# Mutating a minibinder against a Methylacidiphilum DUF4412 protein

The target was a DUF4412 domain-containing protein from Methylacidiphilum, possibly a single domain of it.

Target sequence: MLQVIHTAHSPPIKQKVFVDNQKMRMELIEAEEPNVIIYRSDLGLFYTLLPQKKLCFVTPYSHAFKNKDPIASNRLHNLTLLGTELLDGVPCDKYEVTGPFGKAYLWVDKEKDVPLRLSSMEGQNVVDWIDYQKGPQPPQLFDPPQGYQVIDLSKNVPRKSPPPSPSP

Starting binder: NRMIKLFLVIYYLGNVEIALGKYPIAYAKAMELDGEGVDDEIFDEQIKKVKELEKDYEKALKAFEEVLAQ

Backbone model:
Amino acid sequence: MLQVIHTAHSPPIKQKVFVDNQKMRMELIEAEEPNVIIYRSDLGLFYTLLPQKKLCFVTPYSHAFKNKDPIASNRLHNLTLLGTELLDGVPCDKYEVTGPFGKAYLWVDKEKDVPLRLSSMEGQNVVDWIDYQKGPQPPQLFDPPQGYQVIDLSKNVPRKSPPPSPSP
Amino acid sequence: NRMIKLFLVIYYLGNVEIALGKYPIAYAKAMELDGEGVDDEIFDEQIKKVKELEKDYEKALKAFEEVLAQ
């Protein structure tokens, strides 16, 4: 699937997305410095790949969310159905969504039950989702490639300054 | 709706990717400068950049985790 993020004064951000249960891969494409992230819920970490430099960063994330299924059935409390309308000729259910970054409009394809667009209230920030395809993914998509230099941020503690440097 | 949650998770993961394209690189550069023994002023400026990018990453990660928990 392709995620396209439009902002008012910059080129669109294009992210190719792969999902398989607790594993997600996202490829930043058509950028000066392409990168890939691999979300490993089973391992409680992200891999960040820089193909141009053959670097793989390992970044831990919250232990409380290790082994969480991002598709797991949870009840969303911050959705309000506003009605049905056409989005570029496609019949959609339109919602108001309240999320961590505020309120937005969400369009869901009424026939396929697949989200198509998320938009800020003023329309200045718009996300499009294109070509969603359900199905299993090749397992190797969710592992770092061979031949990359690994930099593990969980194991690399800066030696300098306990007391912390006072320049925040 | 599970599809709505999934796509909201994907959106917030997209913001995490933007931060992860910057924060780990700046962190690794600070470690390199520390190992080279550069002037304190040069190192402190890089640490300031690391702390700013860490805040951006933590904000993006917190938002992603909030959607995962729903």

All structures and binding effects here were computed, not measured.

## The middle of the first helix and its surroundings

Trial 1 put phenylalanine in place of the binder's Leu20 and asparagine in place of Ala28. My guess from the prediction was that this weakened binding. Leu20 had rested against target Ile37, Phe46 and Thr59, whereas the ring left the first two for Thr48 and Leu153, perhaps fitting the original spot poorly. Asn28 only grazed target Phe57, where alanine had packed. The starting design remained the parent, the best design so far.

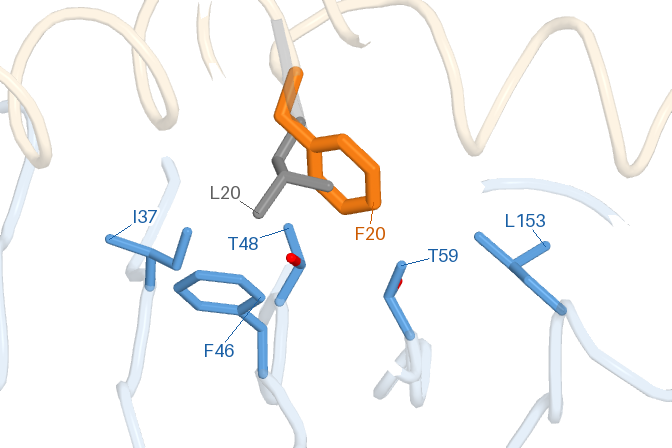
Phenylalanine (orange) in place of Leu20 (gray), with target Ile37, Phe46, Thr48, Thr59 and Leu153 in blue. Throughout, dashed lines are the polar contacts of just the one model drawn; only those that persist from model to model count as bonds in the text.

In trial 2, the predicted outcome of tyrosine in place of Ile25 and isoleucine in place of Glu65 was a loss of binding. Tyr25 kept target Leu50, added Glu33 and Lys53, and hydrogen-bonded to the Pro34 backbone. Ile65 traded target Phe65 for Tyr61 and could not make glutamate's hydrogen bond to the Ser62 backbone. Either mutation could have been responsible.

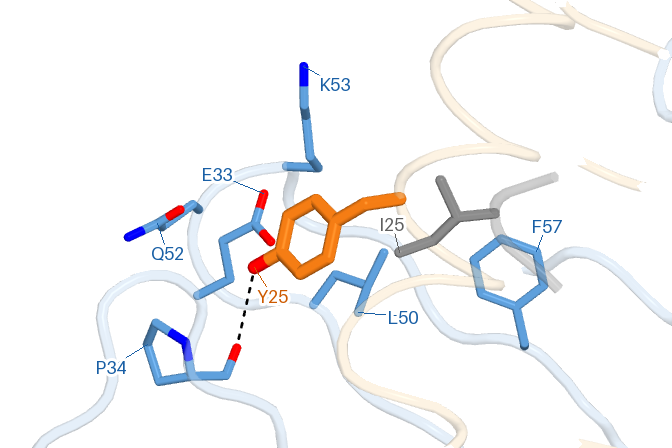
Tyrosine in place of Ile25, near target Glu33, Pro34, Leu50 and Lys53.

Trial 3 put threonine in place of Gly14 and methionine in place of Leu20. If I had to sum up the prediction, it'd be much worse. Gly14 had bonded to target Gln15 through its backbone, and threonine hydrogen-bonded to both Gln3 and Gln15. Methionine gave up leucine's partners for target Thr48 alone. Lost hydrophobic packing was a plausible cause, though added bulk at position 14 may also have mattered.

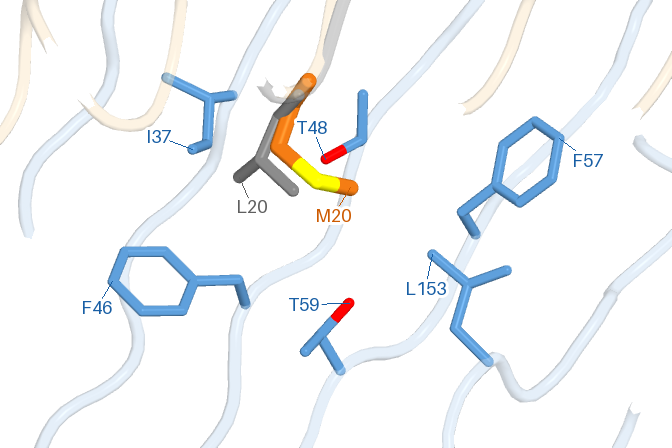
Methionine in place of Leu20, among target Ile37, Phe46, Thr48 and Thr59.

Applied to the parent in trial 4, tyrosine in place of Leu13 and proline in place of Ala28 strongly disfavored modelled binding. Tyr13 kept target Met24 and Met26 but exchanged Ile37 and Phe46 for Tyr39. Pro28 lost alanine's contact with target Phe57, and the binder shifted. Proline lacks the amide hydrogen that helical bonding needs, so it may have distorted the first helix.

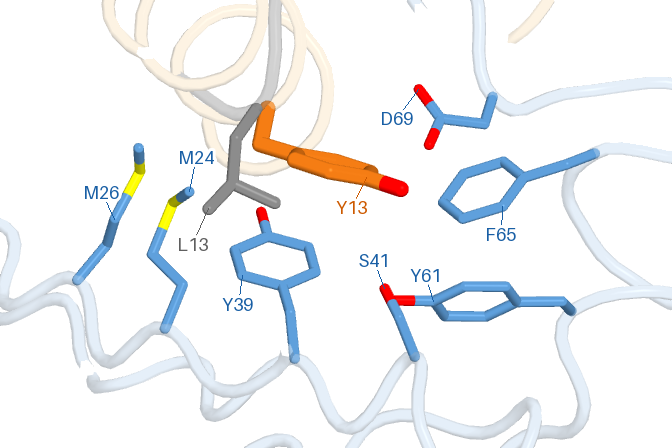
Tyrosine in place of Leu13, beside target Met24, Met26 and Tyr39.

Bottom line on trial 5, lysine in place of Glu17 and aspartate in place of Tyr27: far poorer predicted binding. Lys17 hydrogen-bonded to target Asn35 but lost glutamate's bonds to Gln15 and the Leu28 backbone. Tyr27 had lain against target Leu153, Asn156 and Pro158, while aspartate merely brushed Arg159, and the binder moved. A short, charged side chain was probably a poor substitute for that broad ring.

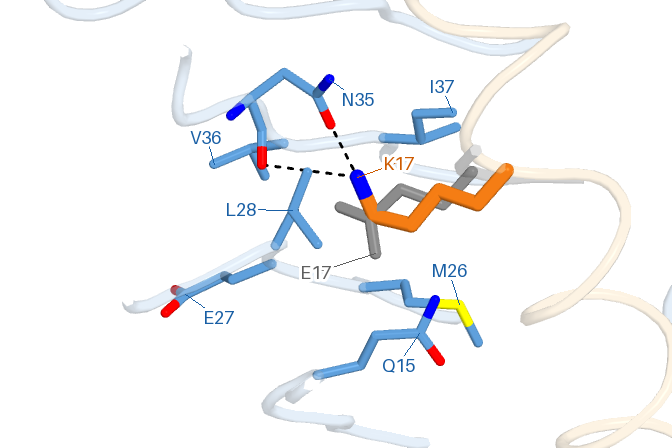
Lysine in place of Glu17, with target Gln15, Met26, Leu28, Asn35 and Ile37.

## The hydrophobic face of the first helix

Trial 6 put isoleucine in place of Phe7 and glycine in place of Phe43. My reading of the prediction was that binding weakened greatly. Phe7 had nestled among target Met1, Val114, Pro115, Trp129 and Tyr132, and the smaller isoleucine lost Val114 and Tyr132. Gly43 dropped the contact with target Lys160, and the binder changed position. An underfilled pocket or a second helix loosened by glycine could each explain this.

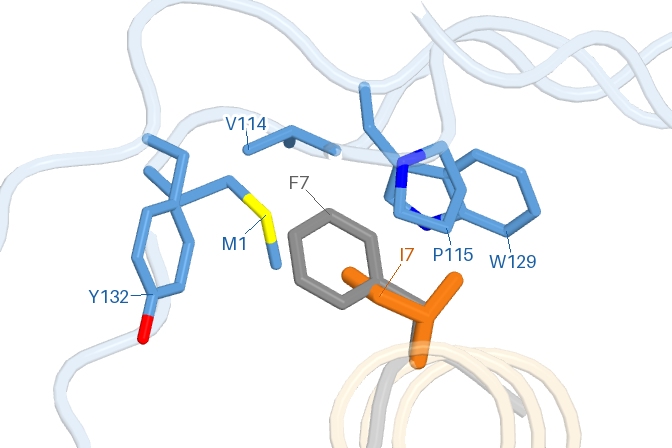
Isoleucine in place of Phe7, among target Met1, Val114, Pro115, Trp129 and Tyr132.

In trial 7, the computed outcome of lysine in place of Phe7 and arginine in place of Glu65 was a large loss of binding. The binder settled differently, with Lys7 out of the pocket and only skimming target Arg75. Arg65 left target Ser62 and Phe65 for a faint touch on Pro100 and Phe101. The cost of burying a charge in the greasy pocket may have driven the rearrangement.

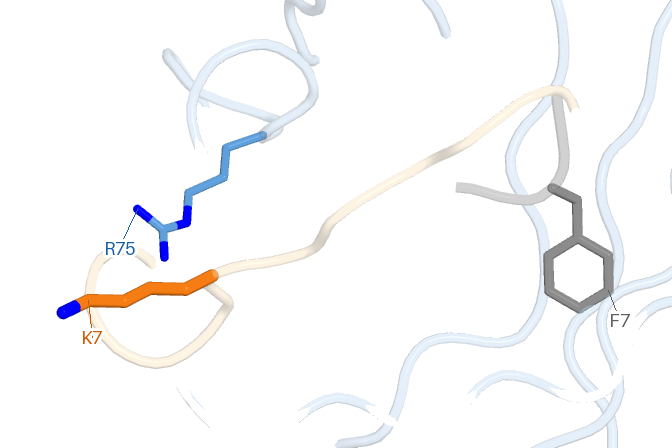
Lysine in place of Phe7, near target Arg75, with the parent overlaid on the variant's pose.

Trial 8 put aspartate in place of Leu13 and valine in place of Leu20. Summed up briefly, predicted binding was far worse. No reliable placement of the binder emerged, so there were no new contacts to interpret. Both leucines had shared target Ile37 and Phe46, and I suspect a carboxylate and a shorter side chain covered that nonpolar patch badly.

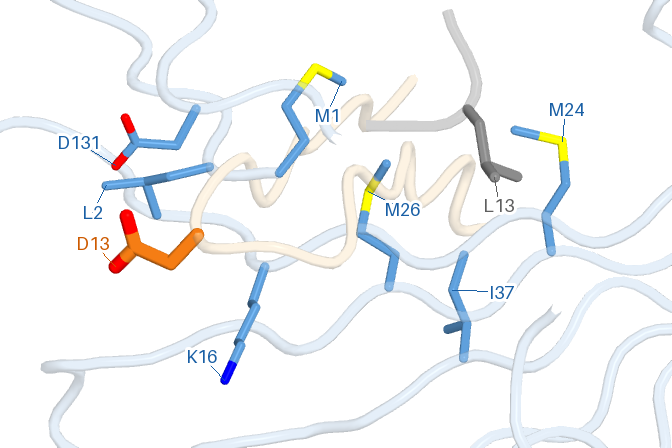
Aspartate in place of Leu13, overlaid on the parent's pose near target Met24, Met26 and Ile37.

Applied to the parent in trial 9, valine in place of Ile10 and glutamate in place of Leu20 disfavored predicted binding. Valine preserved isoleucine's contacts with target Met1 and Val17. Glu20 kept target Ile37 and hydrogen-bonded to Thr48 and Thr59, but lost Phe46. That made position 20 the likelier cause, since hydrogen bonds often fail to repay stripping water from a charge.

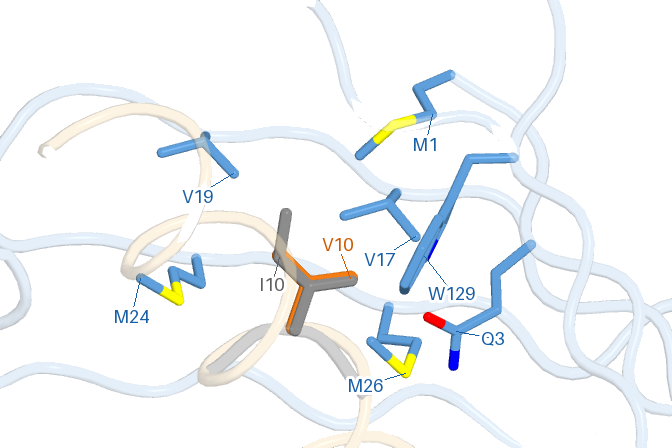
Valine in place of Ile10, with target Met1, Val17 and their neighbors.

## The ends and flanks of the interface

Bottom line on trial 10, phenylalanine in place of Tyr27 and glutamate in place of Asp44: poorer computed binding. Phe27 kept tyrosine's packing and added target Phe57, but the hydrogen bond to the Asn156 backbone went with the hydroxyl. Glu44 formed a salt bridge to target Lys160, where aspartate had had no lasting partner. The binder also shifted, and the contacts gave no clear explanation.

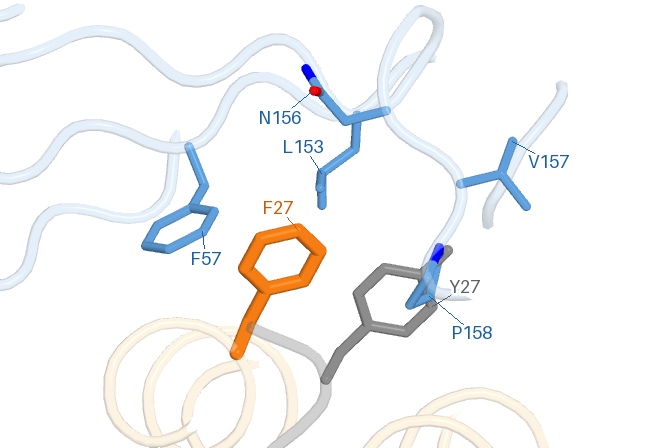
Phenylalanine in place of Tyr27, beside target Phe57, Leu153, Asn156 and Pro158.

Trial 11 put leucine in place of Met3 and isoleucine in place of Leu8. My guess, going by the prediction, was that binding stayed about the same. Leu3 kept target Tyr132 and added Val114 and Pro115, while Ile8 kept target Leu118 and lost Val97. These conservative mutations were either both tolerated or offset each other, and neither was carried forward.

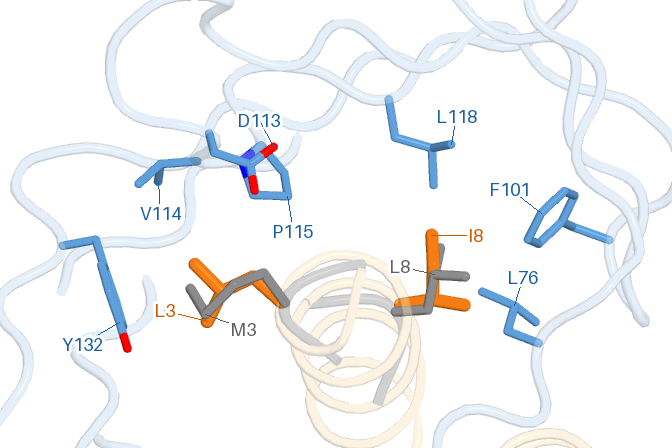
Leucine in place of Met3 and isoleucine in place of Leu8, with target Val114, Pro115, Leu118 and Tyr132.

In trial 12, the predicted outcome of tyrosine in place of Leu13 and threonine in place of Phe64 was no real change in binding. Tyr13 met target Met24 and Tyr39, giving up leucine's other partners, while Thr64 lost phenylalanine's hold on target Tyr39 and Phe46. This pointed toward proline as the trouble in trial 4, although shrinking residue 64 might instead have made room for tyrosine. The parent was retained.

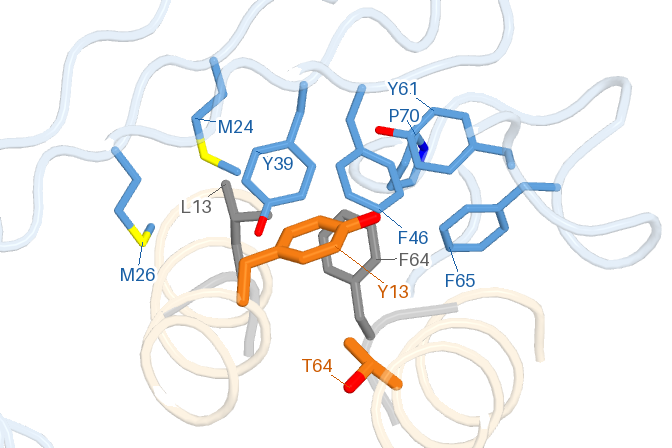
Tyrosine in place of Leu13 and threonine in place of Phe64, near target Met24, Tyr39 and Phe46.

Trial 13 put tryptophan in place of Leu8 and glutamine in place of Gly35. In a word, the prediction was worse. Tryptophan kept target Val97 and Leu118 and also reached His77, Gly99, Pro100 and Leu106. However, binder Ile4, Tyr11 and Tyr12 lost target Tyr95, Leu118 and Phe101, respectively. Position 35 had no stable contact before or after, so I suspect the bulky indole disturbed its neighbors.

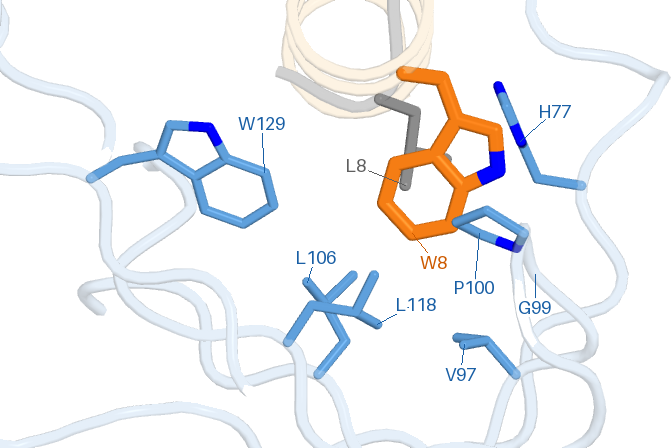
Tryptophan in place of Leu8, among target His77, Val97, Pro100, Leu106 and Leu118.

Applied to the parent in trial 14, isoleucine in place of Tyr12 and methionine in place of Tyr57 disfavored modelled binding. Tyr12 had covered target Pro100 and Phe101, but isoleucine reached only the proline. Met57 stayed against target Thr59 without tyrosine's hydrogen bond to the Pro60 backbone. Losing either aromatic side chain could have accounted for the decline.

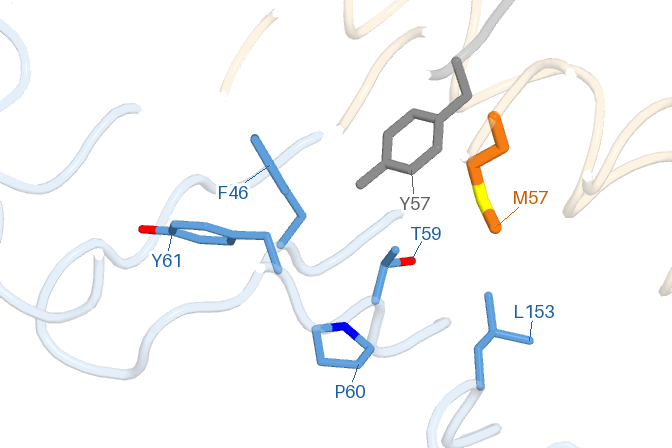
Methionine in place of Tyr57, near target Phe46, Thr59, Pro60 and Tyr61.

## Polar and aromatic sites along the target's strands

Bottom line on trial 15, phenylalanine in place of Tyr12 and histidine in place of Glu17: improved predicted binding. Phe12 held both target Pro100 and Phe101, suggesting that the hydroxyl was dispensable. His17 kept the hydrogen bond to target Gln15, replaced the one to the Leu28 backbone with one to Asn35, and lay against Met26, Glu27, Leu28 and Ile37. A polar ring plausibly suited this mixed surface, though neither mutation was tested alone. This design became the parent.

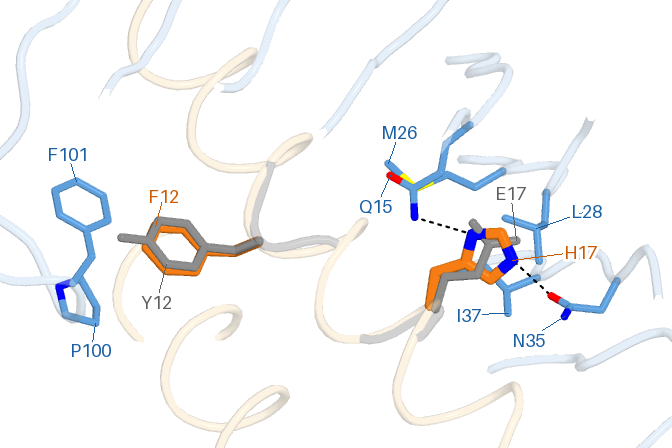
Histidine in place of Glu17 and phenylalanine in place of Tyr12, with target Gln15, Asn35, Pro100 and Phe101.

Trial 16 put phenylalanine in place of Val9 and histidine in place of Pro24 in that new parent. My reading was that this strengthened predicted binding. Valine had touched only target Met24, while Phe9 also reached Tyr39 and Pro70. His24 kept target Phe57, gave up Leu153, and hydrogen-bonded to Thr48 and Thr59. Fuller packing, the new bonds or removing a proline from the helix could each have helped. Both mutations were kept.

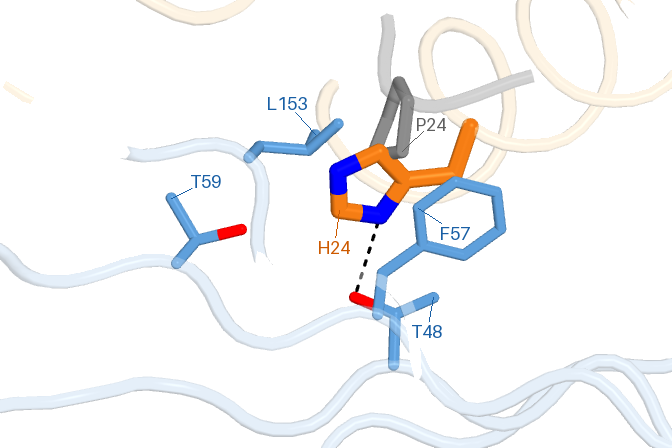
Histidine in place of Pro24, beside target Thr48, Phe57, Thr59 and Leu153.

## The whole interface

The best design overall came from trial 16 and carried Phe9, Phe12, His17 and His24. It was predicted to bind better than the start, with a confidently modelled interface.

Final binder: NRMIKLFLFIYFLGNVHIALGKYHIAYAKAMELDGEGVDDEIFDEQIKKVKELEKDYEKALKAFEEVLAQ

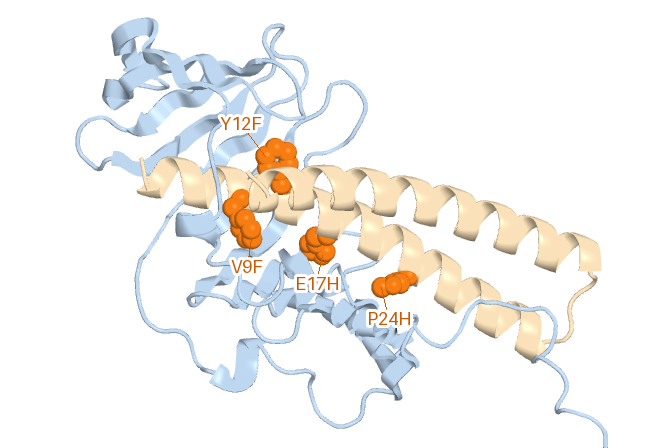
The final complex, with the target pale blue, the binder pale orange and the mutated side chains as orange spheres.

The predictions favored a first helix with a long hydrophobic face. On the binder, that meant aromatic rings at position 7 for the target's Trp129 and Tyr132 pocket, at 9 for Met24 and Tyr39, at 12 for Pro100 and Phe101, and at 27, preferably tyrosine, for Leu153 and Pro158. Aliphatic side chains at binder positions 4, 8, 10 and 20 filled in around them, while position 13 took leucine or, in one setting, tyrosine. Histidines at 17 and 24 combined packing with hydrogen bonds, the former to target Gln15 and Asn35 and the latter to Thr48 and Thr59.

Because mutations came in pairs, these preferences remain inferences. The predictions argued against charges at binder positions 7, 13, 20 and 27, tryptophan at 8 and proline at 28. Every variant that replaced Leu20 fared worse, so they also favored keeping that leucine against target Phe46.